Mutations in a nanobody directed at a Kutzneria DUF6292 protein

A phenylalanine in a loop of the DUF6292 domain-containing protein from Kutzneria was the most distinctive residue of the site examined here. Together with nearby valines and leucines, it presented a largely nonpolar surface to the binder, a nanobody. All structures, and all gains, losses and neutral effects, were computational estimates rather than measurements.

Target sequence: MNVDPDSLTARGLANYVVSVAAALRVPGHAVHHEVSELSSAYLALHRRSPVFPEMDLMLLWDERHGWSVALETAPADDPVVLAYLGGDVLAEADEVHRFVEDVIAGRCPGQPEAPTPLDHDQIEELVWRLAARAEDGLAA

Starting nanobody sequence: QLQLVESGGGLVQAGGSMRLSCAASGTISVYVFGWHRQAPGKQRELVAKIYKSVTSYDDSVKGRFTISRDNTKNTVYLQMNSLKVEDTAVYYCAASNVYTINFDYWGQGTQVTVSS

Co-folded model of the target and the binder:
Amino acid sequence: MNVDPDSLTARGLANYVVSVAAALRVPGHAVHHEVSELSSAYLALHRRSPVFPEMDLMLLWDERHGWSVALETAPADDPVVLAYLGGDVLAEADEVHRFVEDVIAGRCPGQPEAPTPLDHDQIEELVWRLAARAEDGLAA
Amino acid sequence: QLQLVESGGGLVQAGGSMRLSCAASGTISVYVFGWHRQAPGKQRELVAKIYKSVTSYDDSVKGRFTISRDNTKNTVYLQMNSLKVEDTAVYYCAASNVYTINFDYWGQGTQVTVSS
């Protein structure tokens, strides 16, 4: 999505990612997001893959596919996804938390293949959904 | 349901090379593959494993063995270089889903014998 970094949508994405990080107890310095043509987020989980125990796990989000758990690869390499959550790209923070714990426990959560990516009309709707979340952090 | 057939084993001189193949009965892209070996009187040990672009190796074979795959041929390979007598074993191909550490599917094994 192409929106201004000061937009309600950009603030809404930041608030959403922070809410997920809080549910997972991921500290702020281990959380990154970007608002761009293909908006994304990255959370360093500091947890290990049960299948590759020498590699750390990361939690990824992008606007077309939603959440996934992946093996930490070098920044220049493509991520190696273990599982996609599926369903709503703005899944509730506690649902994302359970998904991460299920992957770590070796329970077969979500799906191994990427879900059908959101199309342009669905991305336009996502822009409005994120803008609505901009006030979640302000309602305190 | 996923069937695995190893090939490529045999007799080789120390210092030589050999390539093992593991042909799978179906698409391999969603599975973790491992090569295991069992020497006489020893327990079976994981030698190498691969999932997509990620590989890992036992320390005893690092730098000498390379695991790879060809998704179009549904085949996983083990290239073994600089072979030593202690590499003598039956080599097994195995597969699991990406969520578990236990390998569910096993091949019959292929003998590798390294002579001095």
């Amino acid at each position: 999505m192409n929106v201004d970094p000061d937009s309600l949508t950009a603030r809404g994405l930041a608030n959403y990612v922070v809410s997920v990080a809080a549910a997972l107890r991921v500290p702020g310095h281990a959380v990154h997001h970007e608002v761009s043509e293909l908006s994304s987020a990255y959370l360093a989980l500091h947890r290990r893959s049960p299948v590759f125990p020498e590699m750390d796990l990361m939690l990824l989000w992008d606007e077309r596919h939603g959440w996934s758990v992946a093996l930490e690869t070098a920044p220049a390499d493509d991520p190696v996804v273990l599982a996609y959550l599926g369903g709503d790209v703005l899944a509730e923070a506690d649902e994302v938390h359970r998904f991460v714990e299920d992957v770590i426990a070796g329970r077969c959560p979500g799906q191994p293949e990427a879900p059908t990516p959101l199309d342009h009309d669905q991305i336009e709707e996502l822009v409005w959904r994120l803008a609505a979340r901009a006030e979640d952090g302000l309602a305190a | 349901q996923l069937q695995l057939v190893e090939s490529g084993g045999g007799l080789v001189q120390a210092g030589g090379s050999m390539r093992l193949s593991c042909a799978a009965s179906g698409t391999i892209s969603v599975y973790v593959f491992g090569w295991h070996r069992q020497a006489p009187g020893k327990q079976r040990e994981l030698v190498a494993k691969i999932y997509k672009s990620v590989t890992s190796y036992d320390d005893s074979v690092k730098g000498r063995f390379t695991i790879s795959r060809d998704n179009t041929k549904n085949t996983v390979y083990l290239q073994m270089n600089s072979l030593k007598v202690e590499d003598t074993a039956v080599y097994y191909c195995a597969a699991s889903n990406v969520y578990t550490i236990n390998f569910d599917y096993w091949g019959q094994g292929t003998q590798v014998t390294v002579s001095s």

Residues were numbered sequentially along each chain, without an antibody numbering scheme. In the starting model, target Phe52 was surrounded by Lys49, Tyr51, Val54 and Ser56 of the binder's second complementarity-determining region (CDR2). CDR1 reached target Val51 and Glu113, while CDR3 lay against target Pro50, Leu82, Ala83, Cys108 and Pro109. Each variant was made from, and compared with, the best binder up to that point, termed the parent sequence.

With valine 30 mutated to histidine and valine 98 to isoleucine, predicted affinity stayed about level. His30 added contact with target Pro112 and a hydrogen bond to Glu113, while Ile98 reached beyond target Leu82 to Val51 and Phe52. Binder Tyr99 also gained a hydrogen bond to the target's Leu82 backbone. These additions brought no evident benefit, and the parent sequence was kept.

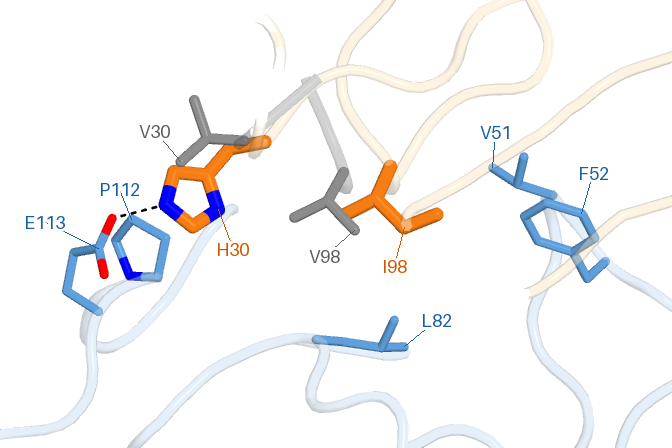
Valine 30 to histidine and valine 98 to isoleucine, with old side chains in gray, new ones in orange, and target Val51, Phe52, Leu82, Pro112 and Glu113 in blue. Only one of the repeated predictions is pictured each time, with dashes for its possible hydrogen bonds; some don't hold up in repeat predictions, and the text doesn't count them.

The binder was next modified by valine 32 to leucine, lysine 52 to isoleucine and isoleucine 101 to methionine, and its computed affinity held roughly steady. Position 32 shifted from target Val51 to Phe52, position 101 shifted from target Pro50 to Val51, and position 52 remained on target Val80. Nonpolar contacts had apparently been exchanged for others of similar value, and none of the mutations was retained.

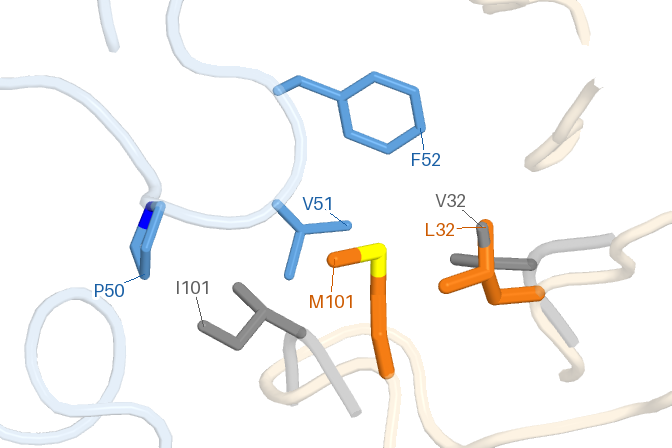
Valine 32 to leucine and isoleucine 101 to methionine, beside target Pro50, Val51 and Phe52.

The variant combining tyrosine 51 to serine with valine 54 to methionine was predicted to be a far weaker binder than the parent sequence. Tyr51 had rested against target Phe52, Val80 and Leu82 and hydrogen-bonded to the Val81 backbone, while Val54 had fitted among target Phe52, Met55, Leu71 and Val80. The variant could not be placed reliably. Disruption of this hydrophobic cluster was a likely cause, although neither mutation could be singled out.

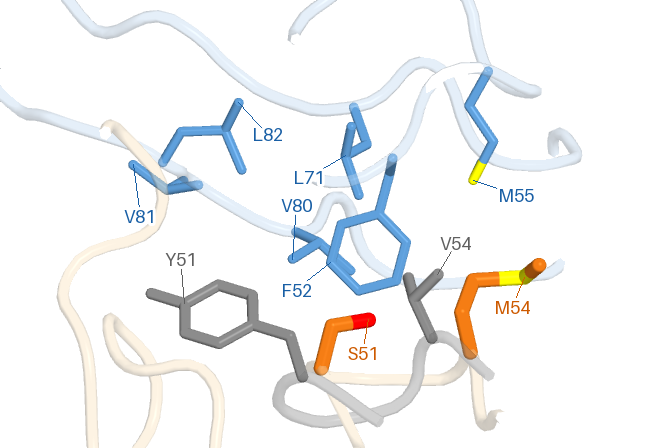
Tyrosine 51 to serine and valine 54 to methionine, near target Phe52, Met55, Leu71, Val80 and Leu82.

Under tyrosine 51 to tryptophan alone, modelled binding was worse. The binder's orientation became uncertain, so no new contacts could be assigned. Aromatic character was evidently insufficient, perhaps because the larger indole did not fit among target Phe52, Val80 and Leu82.

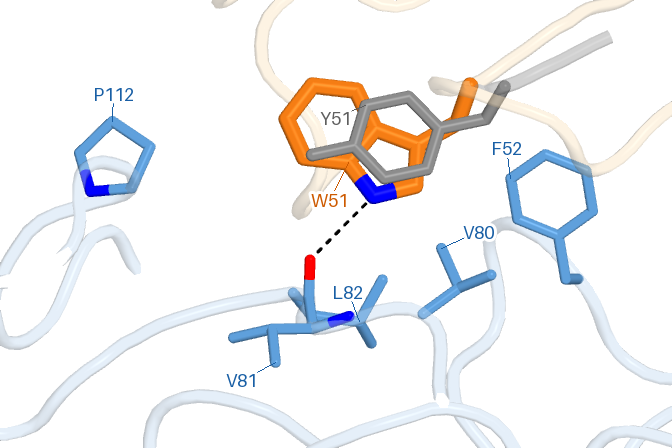
Tyrosine 51 to tryptophan, with target Phe52, Val80, Val81 and Leu82.

With valine 30 mutated to aspartate, tyrosine 51 to phenylalanine and tyrosine 99 to serine, predicted affinity went down. No dependable model of the complex emerged. Judging from the parent sequence, Asp30 may have been repelled by target Glu113, position 51 may have missed its hydroxyl, or Ser99 may have been too small to cover target Ala83, Cys108 and Pro109.

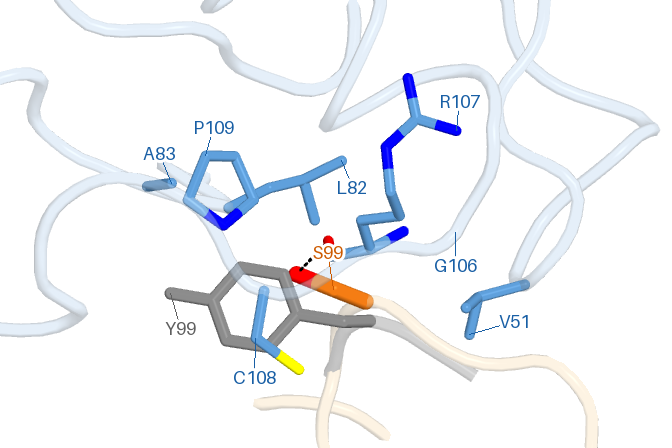
Tyrosine 99 to serine, facing target Leu82, Ala83, Cys108 and Pro109.

When the binder was altered by valine 98 to isoleucine and isoleucine 101 to proline, its expected affinity changed little. Ile98 stayed against target Leu82, whereas Pro101 only grazed target Pro50, suggesting that the isoleucine's closer contact there was dispensable. The parent sequence remained in place.

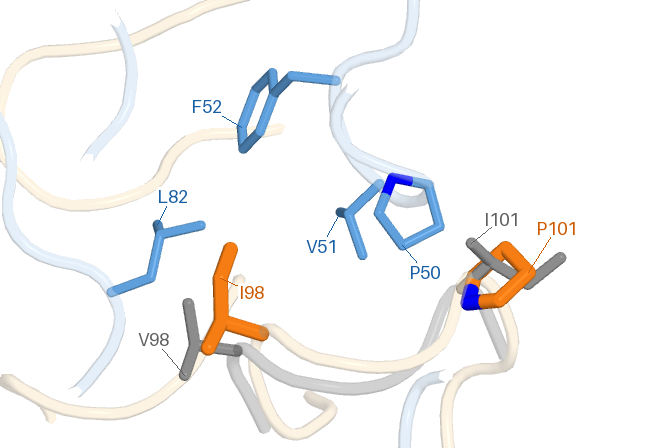
Valine 98 to isoleucine and isoleucine 101 to proline, with target Pro50, Val51, Phe52 and Leu82.

The variant bearing valine 32 to aspartate and serine 56 to tryptophan was a much weaker binder in the predictions. Val32 had touched target Val51 and Ser56 target Phe52, but their replacements could not be located with confidence. Either a charge against a nonpolar surface or a bulky ring in a serine's place could have been responsible.

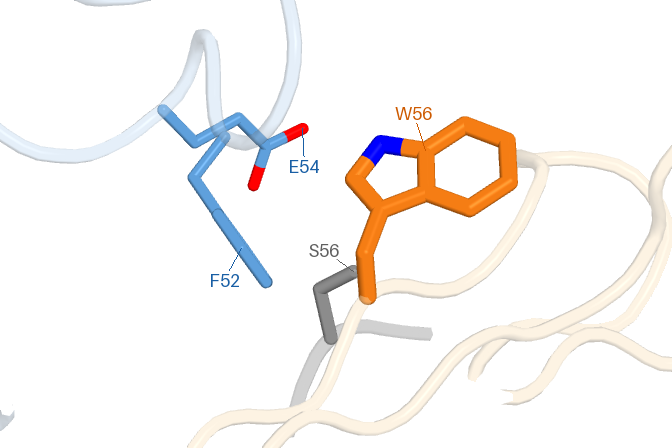
Serine 56 to tryptophan, beside target Phe52 and Glu54.

Under tyrosine 51 to glutamate, asparagine 97 to aspartate and threonine 100 to alanine, computed binding was far worse. The geometry of the complex was again unresolved. Since Asn97 and Thr100 had made only marginal contact, suspicion fell on the carboxylate replacing Tyr51 in the hydrophobic cluster, though its effect was not isolated.

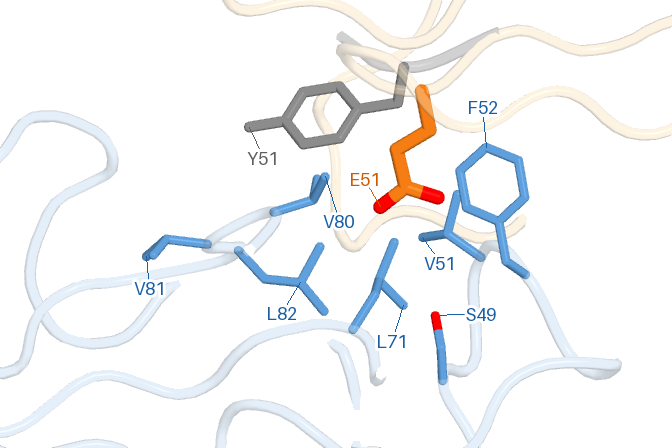
Tyrosine 51 to glutamate, laid onto the pose of the parent sequence, with target Phe52, Val80, Val81 and Leu82.

With valine 30 mutated to histidine, threonine 100 to asparagine and isoleucine 101 to proline, predicted affinity went up. His30 lay against target Pro112 and Glu113 and hydrogen-bonded to the latter, which a valine side chain cannot do. Asn100 skimmed target Val51, Pro101 rested on target Pro50, and binder Tyr51 lost its hydrogen bond to target Val81. His30 had made the same contacts earlier without a net gain, so the credit belonged to the combination, which became the parent sequence.

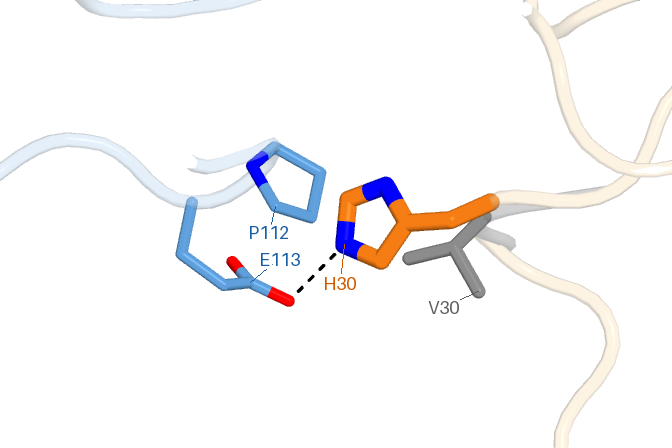
Valine 30 to histidine, next to target Pro112 and Glu113.

This binder was then modified by isoleucine 50 to leucine, and its modelled affinity was essentially unchanged. Both isomers merely brushed target Phe52. Although binder Tyr51 recovered its hydrogen bond to the target's Val81 backbone, no advantage followed, and the mutation was not carried forward.

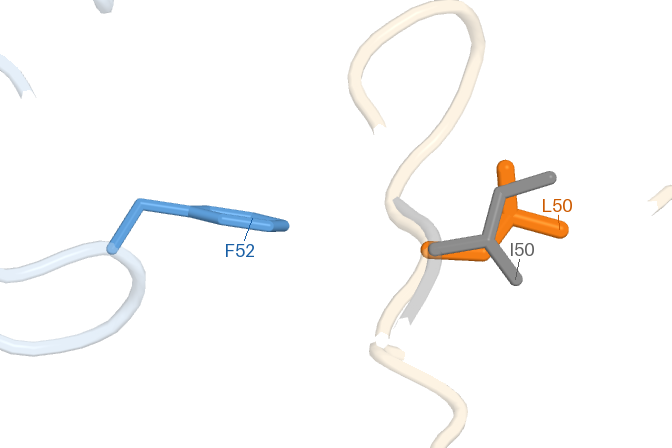
Isoleucine 50 to leucine, near target Phe52.

The tyrosine 99 to histidine variant was predicted to be a stronger binder than the parent sequence, and replaced it. Tyrosine had covered target Ala83, Cys108 and Pro109, whereas histidine met Leu82, Val103, Gly106 and Cys108. Binder Pro101 also gained contact with target Val51. The smaller ring may have settled more readily into the nonpolar patch around target Val103.

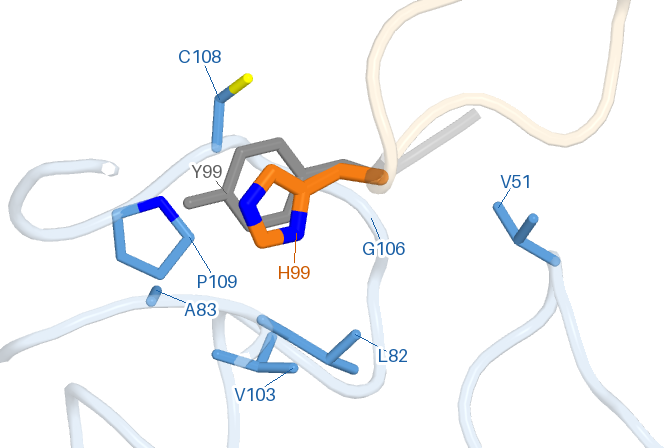
Tyrosine 99 to histidine, among target Leu82, Ala83, Val103, Gly106, Cys108 and Pro109.

Under serine 53 to leucine, expected binding was much worse. Serine had scarcely reached target Val80, and leucine made no consistent contact, so the contacts did not explain so large a loss. A small polar residue may have been needed to maintain the shape of CDR2.

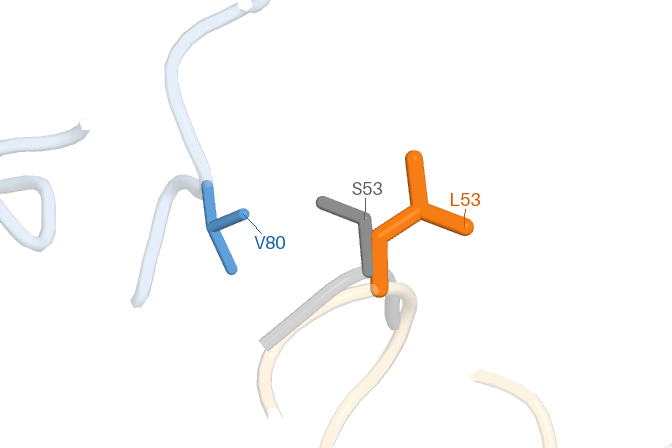
Serine 53 to leucine, near target Val80.

With serine 96 mutated to glycine and histidine 99 to phenylalanine, computed affinity increased. Phe99 kept the histidine's partners and recovered target Ala83 and Pro109, consistent with a nonpolar ring suiting this patch. Elsewhere, binder Ser56 picked up contact with target Phe52, and Pro101 lost target Val51. Neither residue at position 96 steadily touched the target, but glycine could have helped through loop conformation. Both mutations entered the parent sequence.

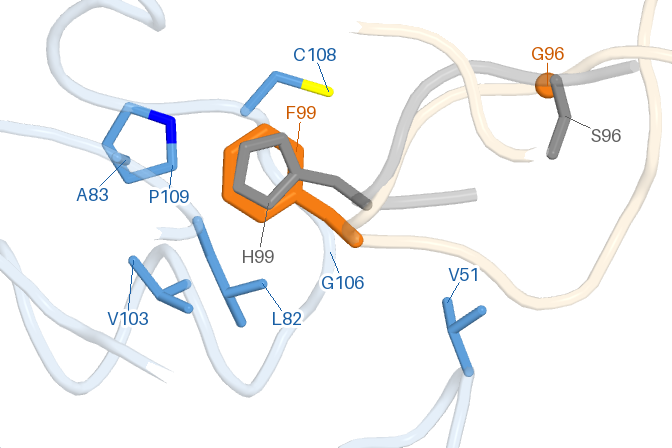
Serine 96 to glycine and histidine 99 to phenylalanine, with target Leu82, Ala83, Val103, Gly106, Cys108 and Pro109.

The binder was changed by serine 29 to alanine, and its predicted affinity remained about the same. Neither side chain at this CDR1 position made lasting contact with the target, and serine was retained.

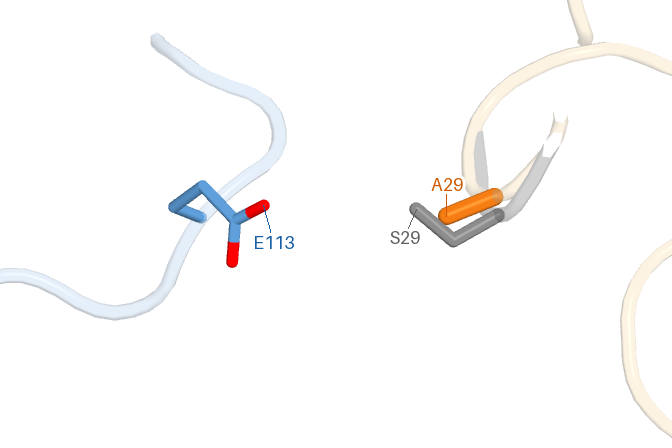
Serine 29 to alanine, with target Glu113.

Set against the parent sequence, the phenylalanine 99 to leucine variant was modelled as a weaker binder. Leucine still reached target Leu82, Ala83, Val103 and Cys108 but lost Gly106 and Pro109, and a new contact between binder Asn97 and target Cys108 did not compensate. The breadth of the ring therefore seemed to matter as well as its hydrophobicity.

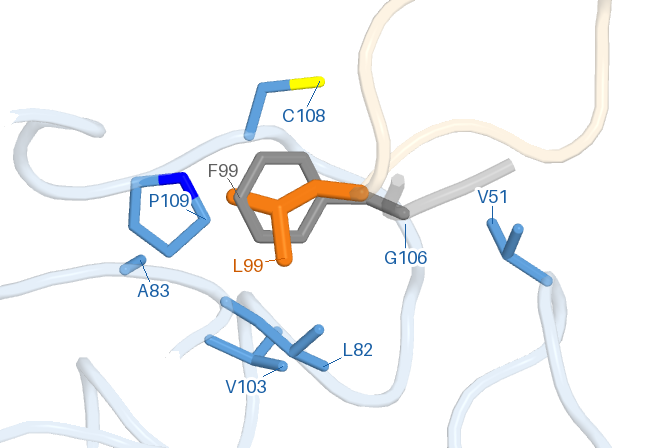
Phenylalanine 99 to leucine, among target Leu82, Ala83, Val103, Gly106, Cys108 and Pro109.

Under asparagine 100 to valine and proline 101 to phenylalanine, predicted binding was far poorer. Position 100 remained peripheral, grazing target Val51 and now Gly106, while Phe101 touched target Pro50 more lightly than proline had. These modest differences hardly accounted for the loss, which may instead have reflected a change in the CDR3 backbone.

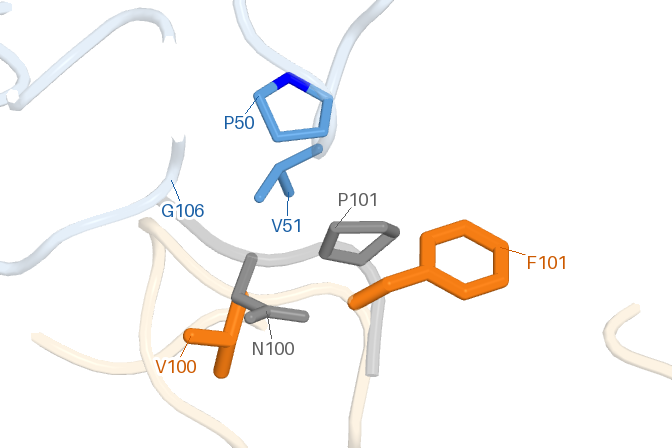
Asparagine 100 to valine and proline 101 to phenylalanine, beside target Pro50, Val51 and Gly106.

With tyrosine 51 mutated to isoleucine and serine 56 to threonine, computed affinity dropped sharply. Ile51 kept target Phe52 and Val80, but both it and binder Phe99 lost target Leu82. New contacts from Thr56 to target Glu54 and from binder Val32 to target Phe52 did not make up the difference. Withdrawal from Leu82 was a plausible cause, although the mutations were not tested separately.

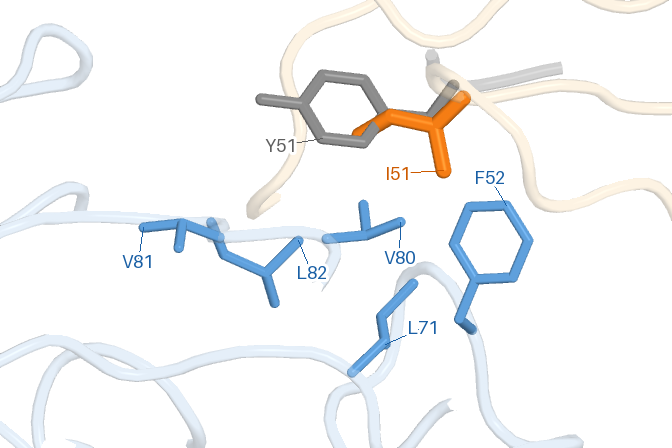
Tyrosine 51 to isoleucine, with target Phe52, Leu71, Val80, Val81 and Leu82.

The best design overall carried valine 30 to histidine, serine 96 to glycine, tyrosine 99 to phenylalanine, threonine 100 to asparagine and isoleucine 101 to proline. It was predicted to bind far better than the starting nanobody, and its interface was modelled with confidence.

Final nanobody sequence: QLQLVESGGGLVQAGGSMRLSCAASGTISHYVFGWHRQAPGKQRELVAKIYKSVTSYDDSVKGRFTISRDNTKNTVYLQMNSLKVEDTAVYYCAAGNVFNPNFDYWGQGTQVTVSS

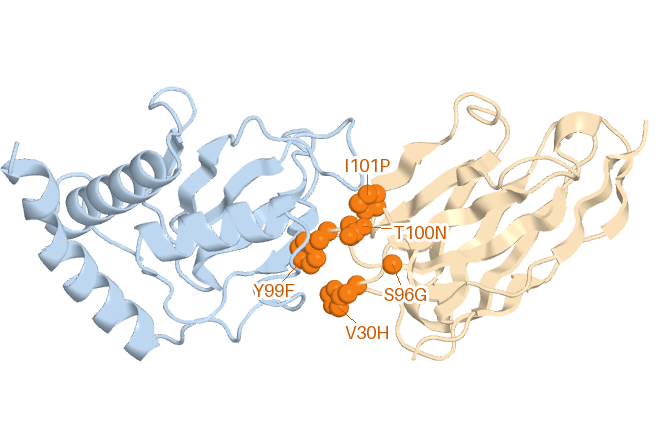
The whole final complex, with the target in pale blue, the binder in pale orange, and side chains that differ from the start as orange spheres.

Taken together, the predictions favored a binder covering two adjoining nonpolar patches. Around target Phe52, Val80 and Leu82, they favored the original CDR2, with tyrosine at 51, valine at 54, small serines at 53 and 56, and Lys49 hydrogen-bonded to the target's Val51 backbone. Between target Leu82, Val103 and Pro109, they favored a flat ring without a hydroxyl at binder position 99, best realized as phenylalanine alongside Gly96. At the margins, His30 facing target Glu113 was favored in combination with Asn100 and Pro101. The changes to avoid, on these estimates, were replacement of Tyr51, which fared worse in every variant that included it, leucine at 53 or 99, and the pairings of Asp32 with Trp56 and Val100 with Phe101.